Designing a minibinder against a DUF4286 family protein

An arginine on a helix of the target stands in the middle of this site, with side chains from two binder helices gathered around it. The target is a DUF4286 family protein from Fastidiosibacteraceae, possibly just one domain of it, and the binder has 80 residues. All the structures and binding outcomes here are computational estimates, and none has been measured.

Target sequence: MILYQVNLEVDKGIAERYLTWLNHHKDEMLKFKGFIDANIYLDQQQTKQDQLTLSVIYQIISMDELNEYFRIHAKAMQEEGIARFGGRFHASRRILRPYNDEKAPPSPD

Starting binder: SNYLGIKVKNMDEFEEAGEEIIKEIGDPEEAAKILAEILKKNGMLSPIYIKDLKFIAELNKENREGFELAVKYAEELAKQ

Structure prediction before any mutation:
Amino acid sequence: MILYQVNLEVDKGIAERYLTWLNHHKDEMLKFKGFIDANIYLDQQQTKQDQLTLSVIYQIISMDELNEYFRIHAKAMQEEGIARFGGRFHASRRILRPYNDEKAPPSPD
Amino acid sequence: SNYLGIKVKNMDEFEEAGEEIIKEIGDPEEAAKILAEILKKNGMLSPIYIKDLKFIAELNKENREGFELAVKYAEELAKQ
Repeated sequence: MILYQVNLEVDKGIAERYLTWLNHHKDEMLKFKGFIDANIYLDQQQTKQDQLTLSVIYQIISMDELNEYFRIHAKAMQEEGIARFGGRFHASRRILRPYNDEKAPPSPD
Repeated sequence: SNYLGIKVKNMDEFEEAGEEIIKEIGDPEEAAKILAEILKKNGMLSPIYIKDLKFIAELNKENREGFELAVKYAEELAKQ
């Protein structure tokens, strides 16, 4: 199991509209092969005055399924956010695996 | 008002402008033709923008008729 974490900083002036859109966008992401679940998390500490900090965490069957997403769909899905809200948010991404996944397939170099 | 001079950076700004235009004009079909021309002048007629416009029409229930008609006219303009 792989976690694909999208970290978002969103201008507060659009926060409600962004979250409404993001809920729909994550459901579109769940239609991709190997995407099991998606959850939105608000940063509990919210230290920035003019921005909302949040994350979407996707659960994906394997690294192979996530790599297929990046090859086929990722550009289009990322462009949707820019087309809708470009200039009003920033995204960064992490890929996480279980520490005790000792049988994970070797990654191609 | 010079609606066709409106500049928008993204579809969220377009939606906000569209809500005001629909309210001011009142007639959803007249408003929709203007909205589609605004998209054309802002270079927002490609499939990704039309997908966003369909989503706006689905969720913006108070202005649904105007935005649904705007989808129709935007798709017609995109074929030109």

That arginine is the target's R84. The binder meets it with N10 from a loop, M11, D12 and E15 from helix 1, and D52 and I56 from helix 3. Helix 1 also reaches the target's R17, while helix 3 runs past its E79, E80, A83, W21 and H24. Each step mutates the binder and is compared with the baseline, the best design so far.

1. What happens with D to P at position 12, in helix 1? Prediction: a large loss of binding, so the baseline stays. D12 forms a salt bridge with the target's R17, packs against F85 and makes a backbone hydrogen bond with R84. With proline, no reliable complex emerges. Proline has neither a negative charge nor a backbone NH, so it probably gives up both polar interactions at once.

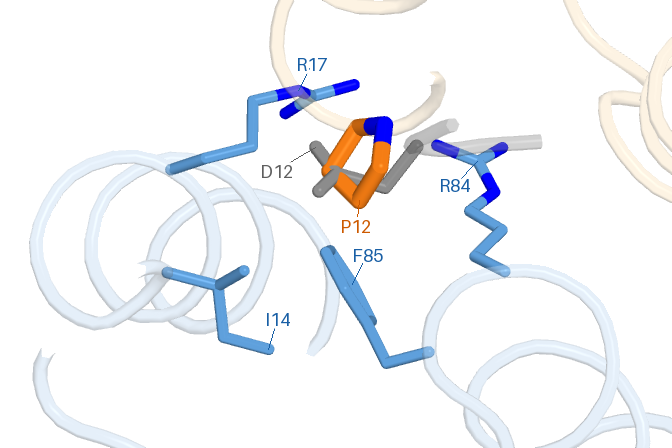
D to P at position 12 near the target's I14, R17, R84 and F85, with the old side chain gray, the new one orange and target residues blue. Here and below, any dashes link polar atoms that lie close in one sampled model; the text goes by what most predictions agree on, which may be fewer bonds.

2. How does helix 3 take I to F at position 48, D to Y at 52 and L to F at 59? Prediction: binding weakens sharply, and all three are dropped. I48 rests on the target's E79, E80 and A83, D52 lies against R84, and L59 grazes T20. The variant has no dependable placement. Three new rings may crowd this face, but none can be blamed individually.

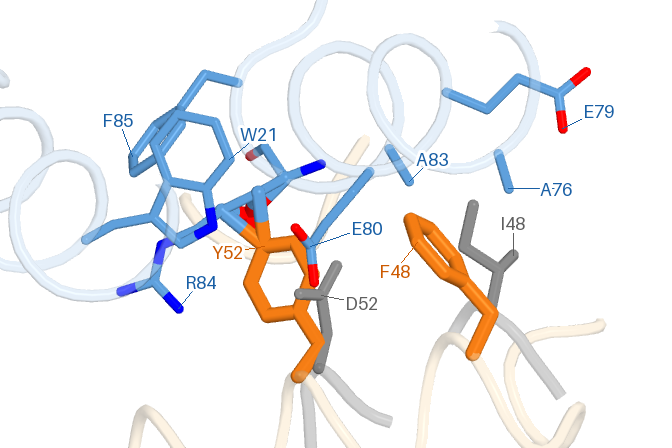
D to Y at position 52 and I to F at 48, with the target's W21, E79, E80, A83 and R84.

3. What about D to Q at position 52, with V to I at 71 in helix 4? Prediction: a gain in binding, and this becomes the baseline. Q52 keeps the packing on the target's R84 and adds a hydrogen bond to W21, plausibly because glutamine reaches farther than aspartate. The binder's L59 settles against T20 and H24, while its I48 loses A83. Neither residue at 71 touches the target steadily, so Q52 is the likelier cause, though it is not tested alone.

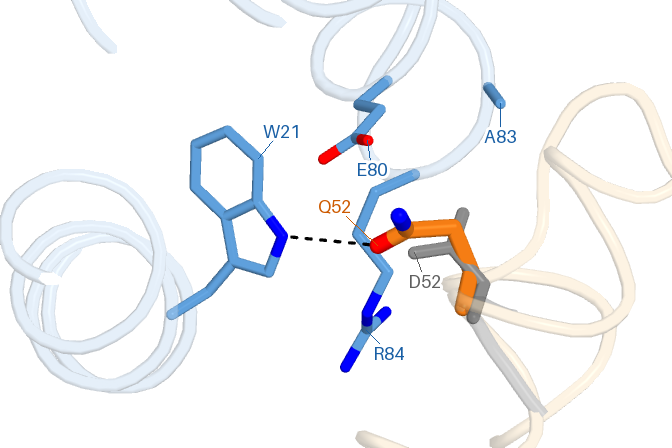
D to Q at position 52, with the target's W21, E80, A83 and R84.

4. Suppose we combine E to Q at position 16 in helix 1, G to K at 26 in a loop, and I to V at 48? Prediction: binding strengthens, and all three are carried forward. The smaller V48 touches the target's A83 as well as E79 and E80. Q16 gives up a salt bridge with R17, and position 26 stays away from the interface. The binder's M11 gains a backbone hydrogen bond with R84, and its L59 leaves T20. Valine may let the helix sit more snugly, but the credit belongs to the set.

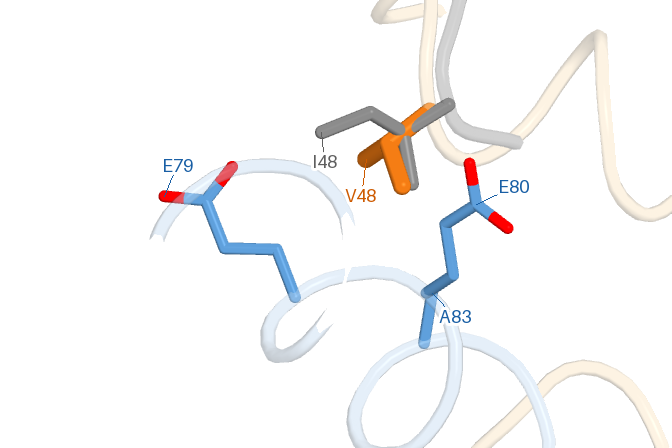
I to V at position 48, with the target's E79, E80 and A83.

5. What follows from N to L at position 10, Q to K at 52 and L to Y at 59? Prediction: a steep loss, leaving the baseline unchanged. In the binder's loop, N10 packs on the target's R84 and F85 and hydrogen-bonds to the backbone of G86. Q52 bonds to W21, and L59 only brushes T20. The variant cannot be placed with confidence. Leucine lacks a hydrogen-bonding side chain, and lysine brings positive charge beside R84; either could matter, as could the tyrosine.

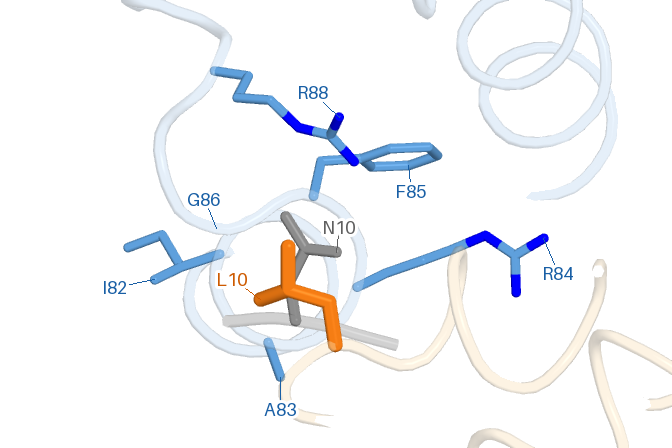
N to L at position 10, with the target's A83, R84, F85, G86 and R88.

6. What does V to W at position 48 do by itself? Prediction: it greatly weakens binding, and valine stays. V48 lies against the target's E79, E80 and A83, whereas tryptophan yields no trustworthy complex. A shallow patch on a helix probably cannot house so large a ring, which would also fit the result with phenylalanine in step 2.

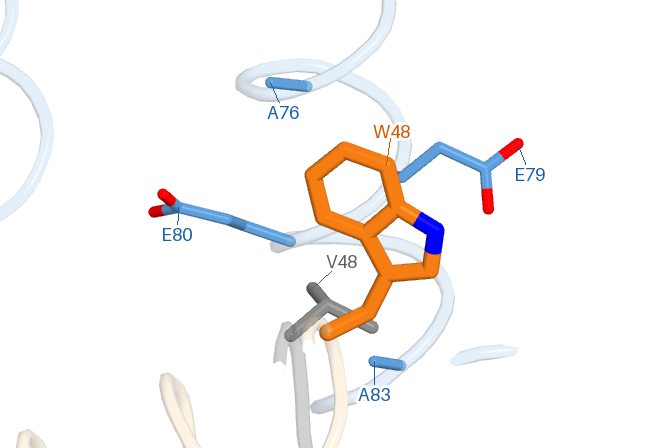
V to W at position 48, with the target's A76, E79, E80 and A83.

7. And D to V at position 12? Prediction: a loss of binding, so aspartate is retained. V12 keeps the backbone hydrogen bond with the target's R84 and the packing on F85, and it picks up I14. It loses R17, which pairs with the binder's E15 and E19 instead. Those substitute bridges apparently do not make up for the aspartate. The surviving backbone bond may explain why valine costs less than proline.

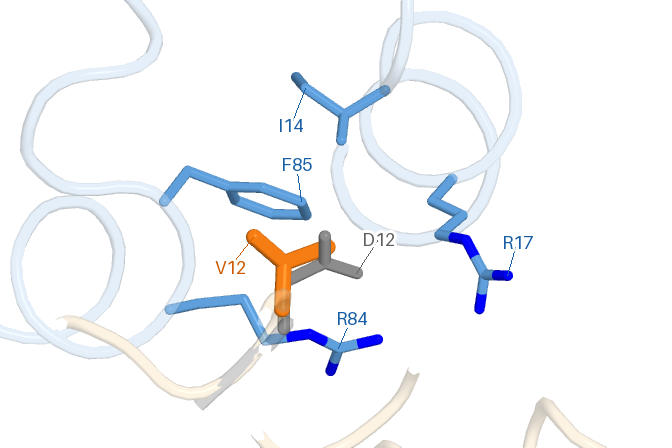
D to V at position 12, with the target's I14, R17, R84 and F85.

8. Where do V to A at position 48, F to Y at 55 and E to Q at 58, all in helix 3, take us? Prediction: weaker binding, and the baseline holds. A48 keeps the target's E79 but loses E80 and A83, though the binder's Q52 now touches A83. Y55 rests on H24 as phenylalanine does, and position 58 hardly reaches H24 either way. Alanine may be too small, but the combined mutations leave that open.

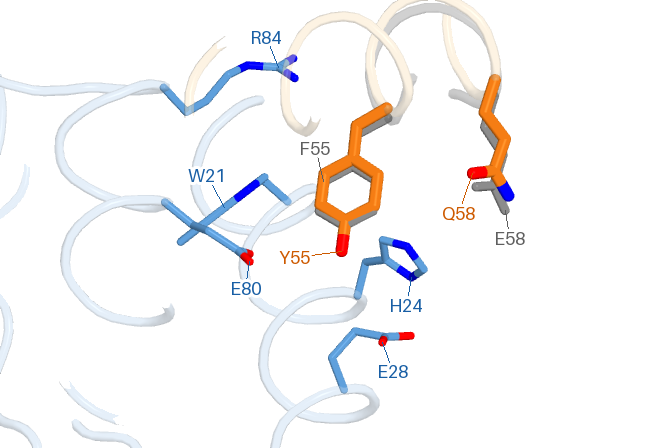
F to Y at position 55 and E to Q at 58, with the target's W21, H24, E28, E80 and R84.

9. What comes of N to K at position 10, K to V at 51 in helix 3, and E to Y at 58? Prediction: binding falls heavily, and none is kept. N10 bonds to the target's G86 backbone, K51 forms a salt bridge with E80, and E58 skims H24. No convincing complex remains. Placing a lysine near R84 while removing one from E80 could spoil the charge match, although the separate effects are unknown.

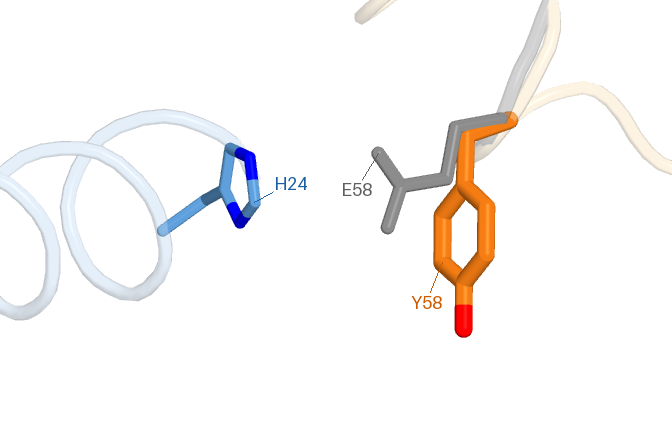
E to Y at position 58 near the target's H24, with the variant laid onto the earlier design's pose.

10. How does F to M at position 55 fare alone? Prediction: it strengthens binding and gives a new baseline. F55 lies against the target's H24, whereas M55 packs on W21. The binder's Q52 adds a hydrogen bond to R84, while its M11 loses the backbone bond to that residue. A flexible, nonpolar side chain may fit beside the tryptophan better than a rigid ring does.

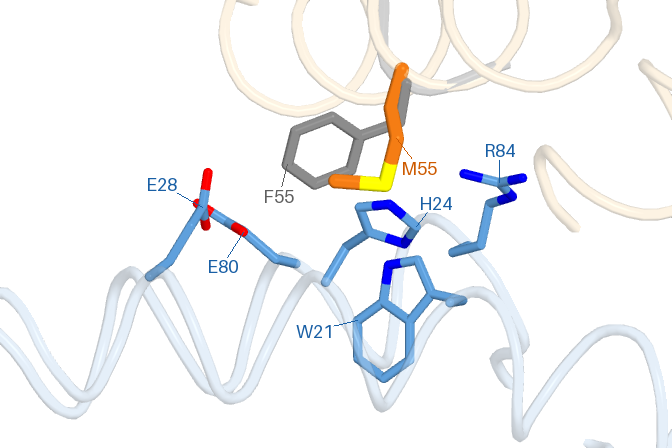
F to M at position 55, with the target's W21, H24, E28, E80 and R84.

11. In helix 1, what is the effect of M to F at position 11 with E to A at 15? Prediction: a large loss, and both are discarded. F11 keeps the backbone hydrogen bond with the target's A83 and still touches R84, but stops packing on A83. A15 cannot form the salt bridge that E15 makes with R84. The binder's Q52 trades its bond to W21 for one to the E80 backbone. The missing bridge is a reasonable suspect, but the ring may contribute.

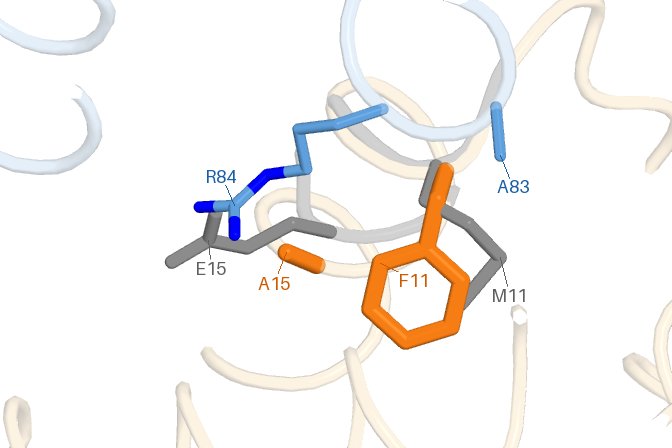
M to F at position 11 and E to A at 15, with the target's A83 and R84.

12. What if we make K to N at position 51? Prediction: binding weakens, so lysine remains. In this baseline K51 forms salt bridges with the target's E28 and E80 and packs along E80. N51 manages only a hydrogen bond to E80. Short and neutral, asparagine seems a poorer partner for these acidic side chains.

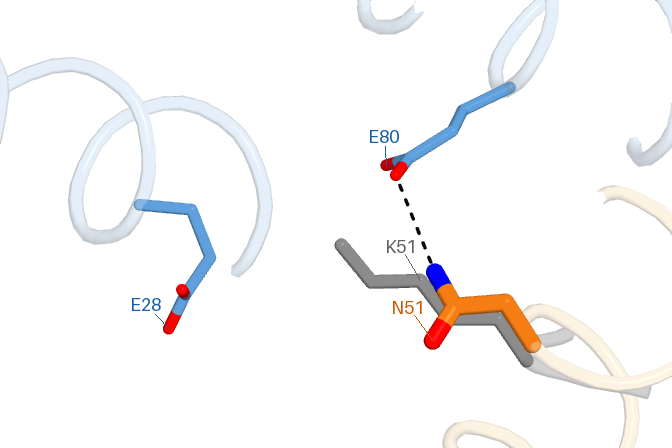
K to N at position 51, with the target's E28 and E80.

13. What does I to F at position 56, in helix 3, bring? Prediction: much weaker binding, with no change of baseline. Both side chains pack on the target's R84, so the differences lie elsewhere. The binder's M11 stops packing on R84, its K51 loses E28, and its Q52 loses W21. The larger ring probably nudges its neighbours out of position.

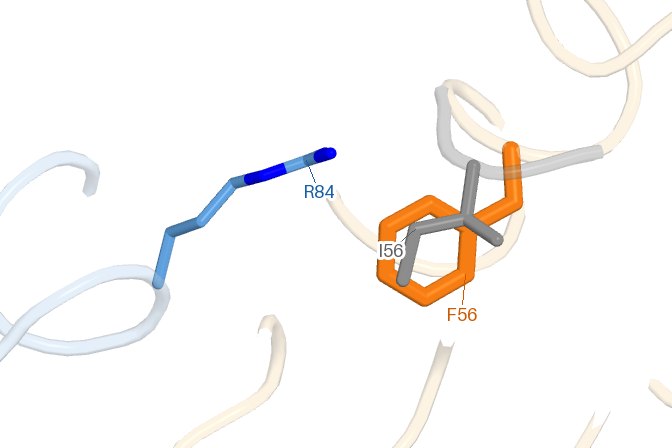
I to F at position 56, beside the target's R84.

14. What about L to A at position 59? Prediction: binding is essentially unchanged, and the baseline keeps leucine. L59 packs on the target's H24, while alanine makes no lasting contact. The binder's M55 also loses W21, and its M11 regains the backbone bond to R84. These shifts may offset one another, or the H24 contact may simply be worth little.

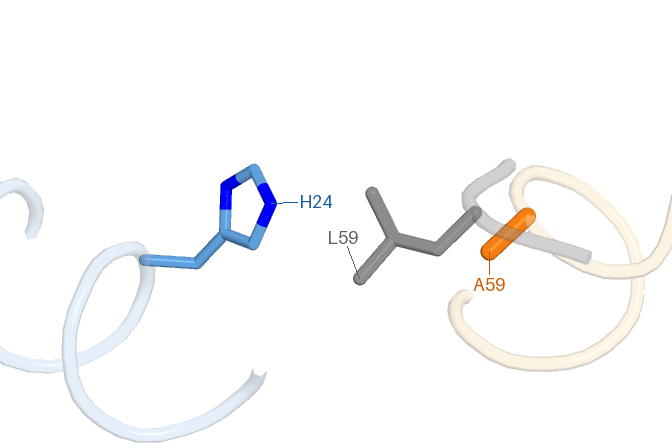
L to A at position 59, beside the target's H24.

15. How does helix 3 respond to M to P at position 55? Prediction: a severe loss of binding, so methionine stays. P55 gives up the target's W21 and scarcely reaches H24. The binder's V48 loses E80 and A83, and its K51 loses E28. Proline interrupts a helix's backbone hydrogen bonds, which could explain why the disturbance spreads along this face.

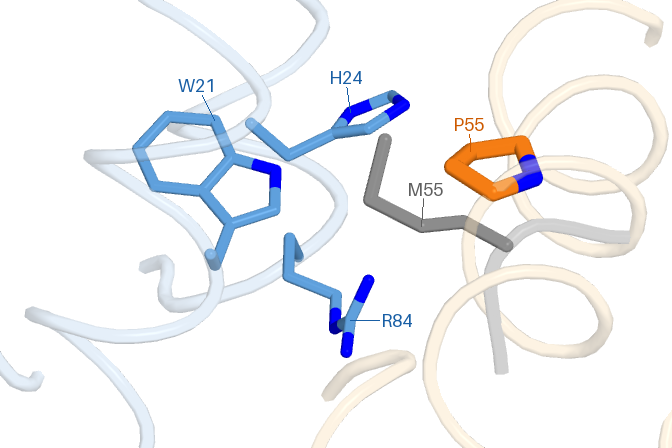
M to P at position 55, with the target's W21, H24 and R84.

16. What happens with E to I at position 15? Prediction: binding weakens greatly, and glutamate is kept. E15 forms a salt bridge with the target's R84, and with isoleucine the complex cannot be modelled reliably. Alanine in step 11 also removes this charge, so both results suggest that R84 needs an acidic partner here.

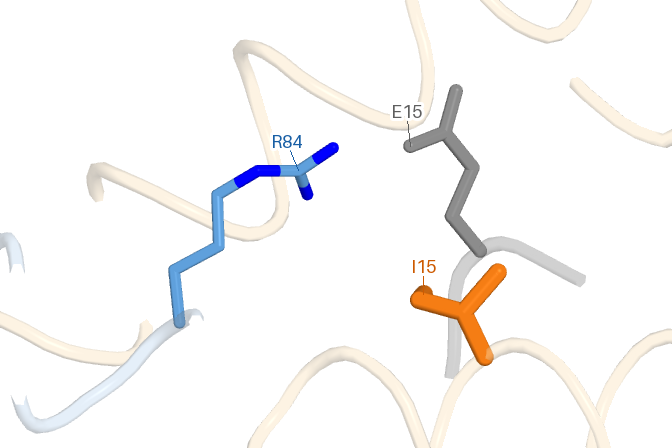
E to I at position 15, beside the target's R84.

The best design is the baseline from step 10, predicted to bind far more strongly than the start, with a confidently modelled interface. It carries E to Q at position 16, G to K at 26, I to V at 48, D to Q at 52, F to M at 55 and V to I at 71.

Final binder: SNYLGIKVKNMDEFEQAGEEIIKEIKDPEEAAKILAEILKKNGMLSPVYIKQLKMIAELNKENREGFELAIKYAEELAKQ

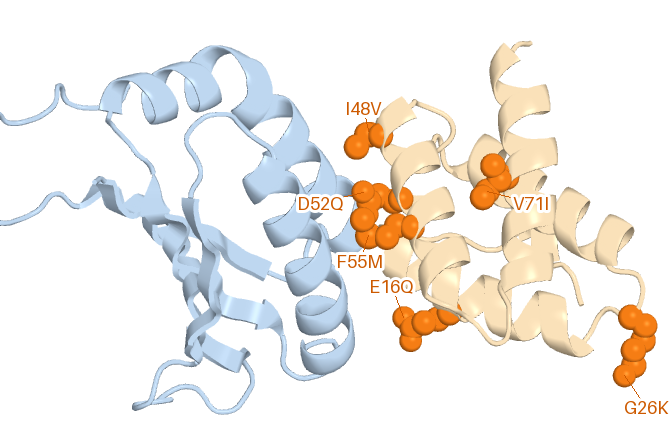
The final complex, with the target pale blue, the binder pale orange and side chains that differ from the start as orange spheres.

So what does this target want? The predictions favor a binder that surrounds its R84 and matches the charges nearby: glutamate at binder position 15 for R84, aspartate at 12 for R17, and lysine at 51 for E28 and E80. They also favor a glutamine at 52 that bonds to W21 and R84, although that mutation is never isolated. The binder's N10 and M11 hold the target's backbone at G86 and A83, and are replaced only in combinations.

For packing, the predictions favor moderate nonpolar side chains on the binder: valine at 48, methionine at 55 and isoleucine at 56, while 59 tolerates trimming to alanine. They argue against large rings at 48 and 56, proline at 12 and 55, and removing the charges at 12, 15 and 51.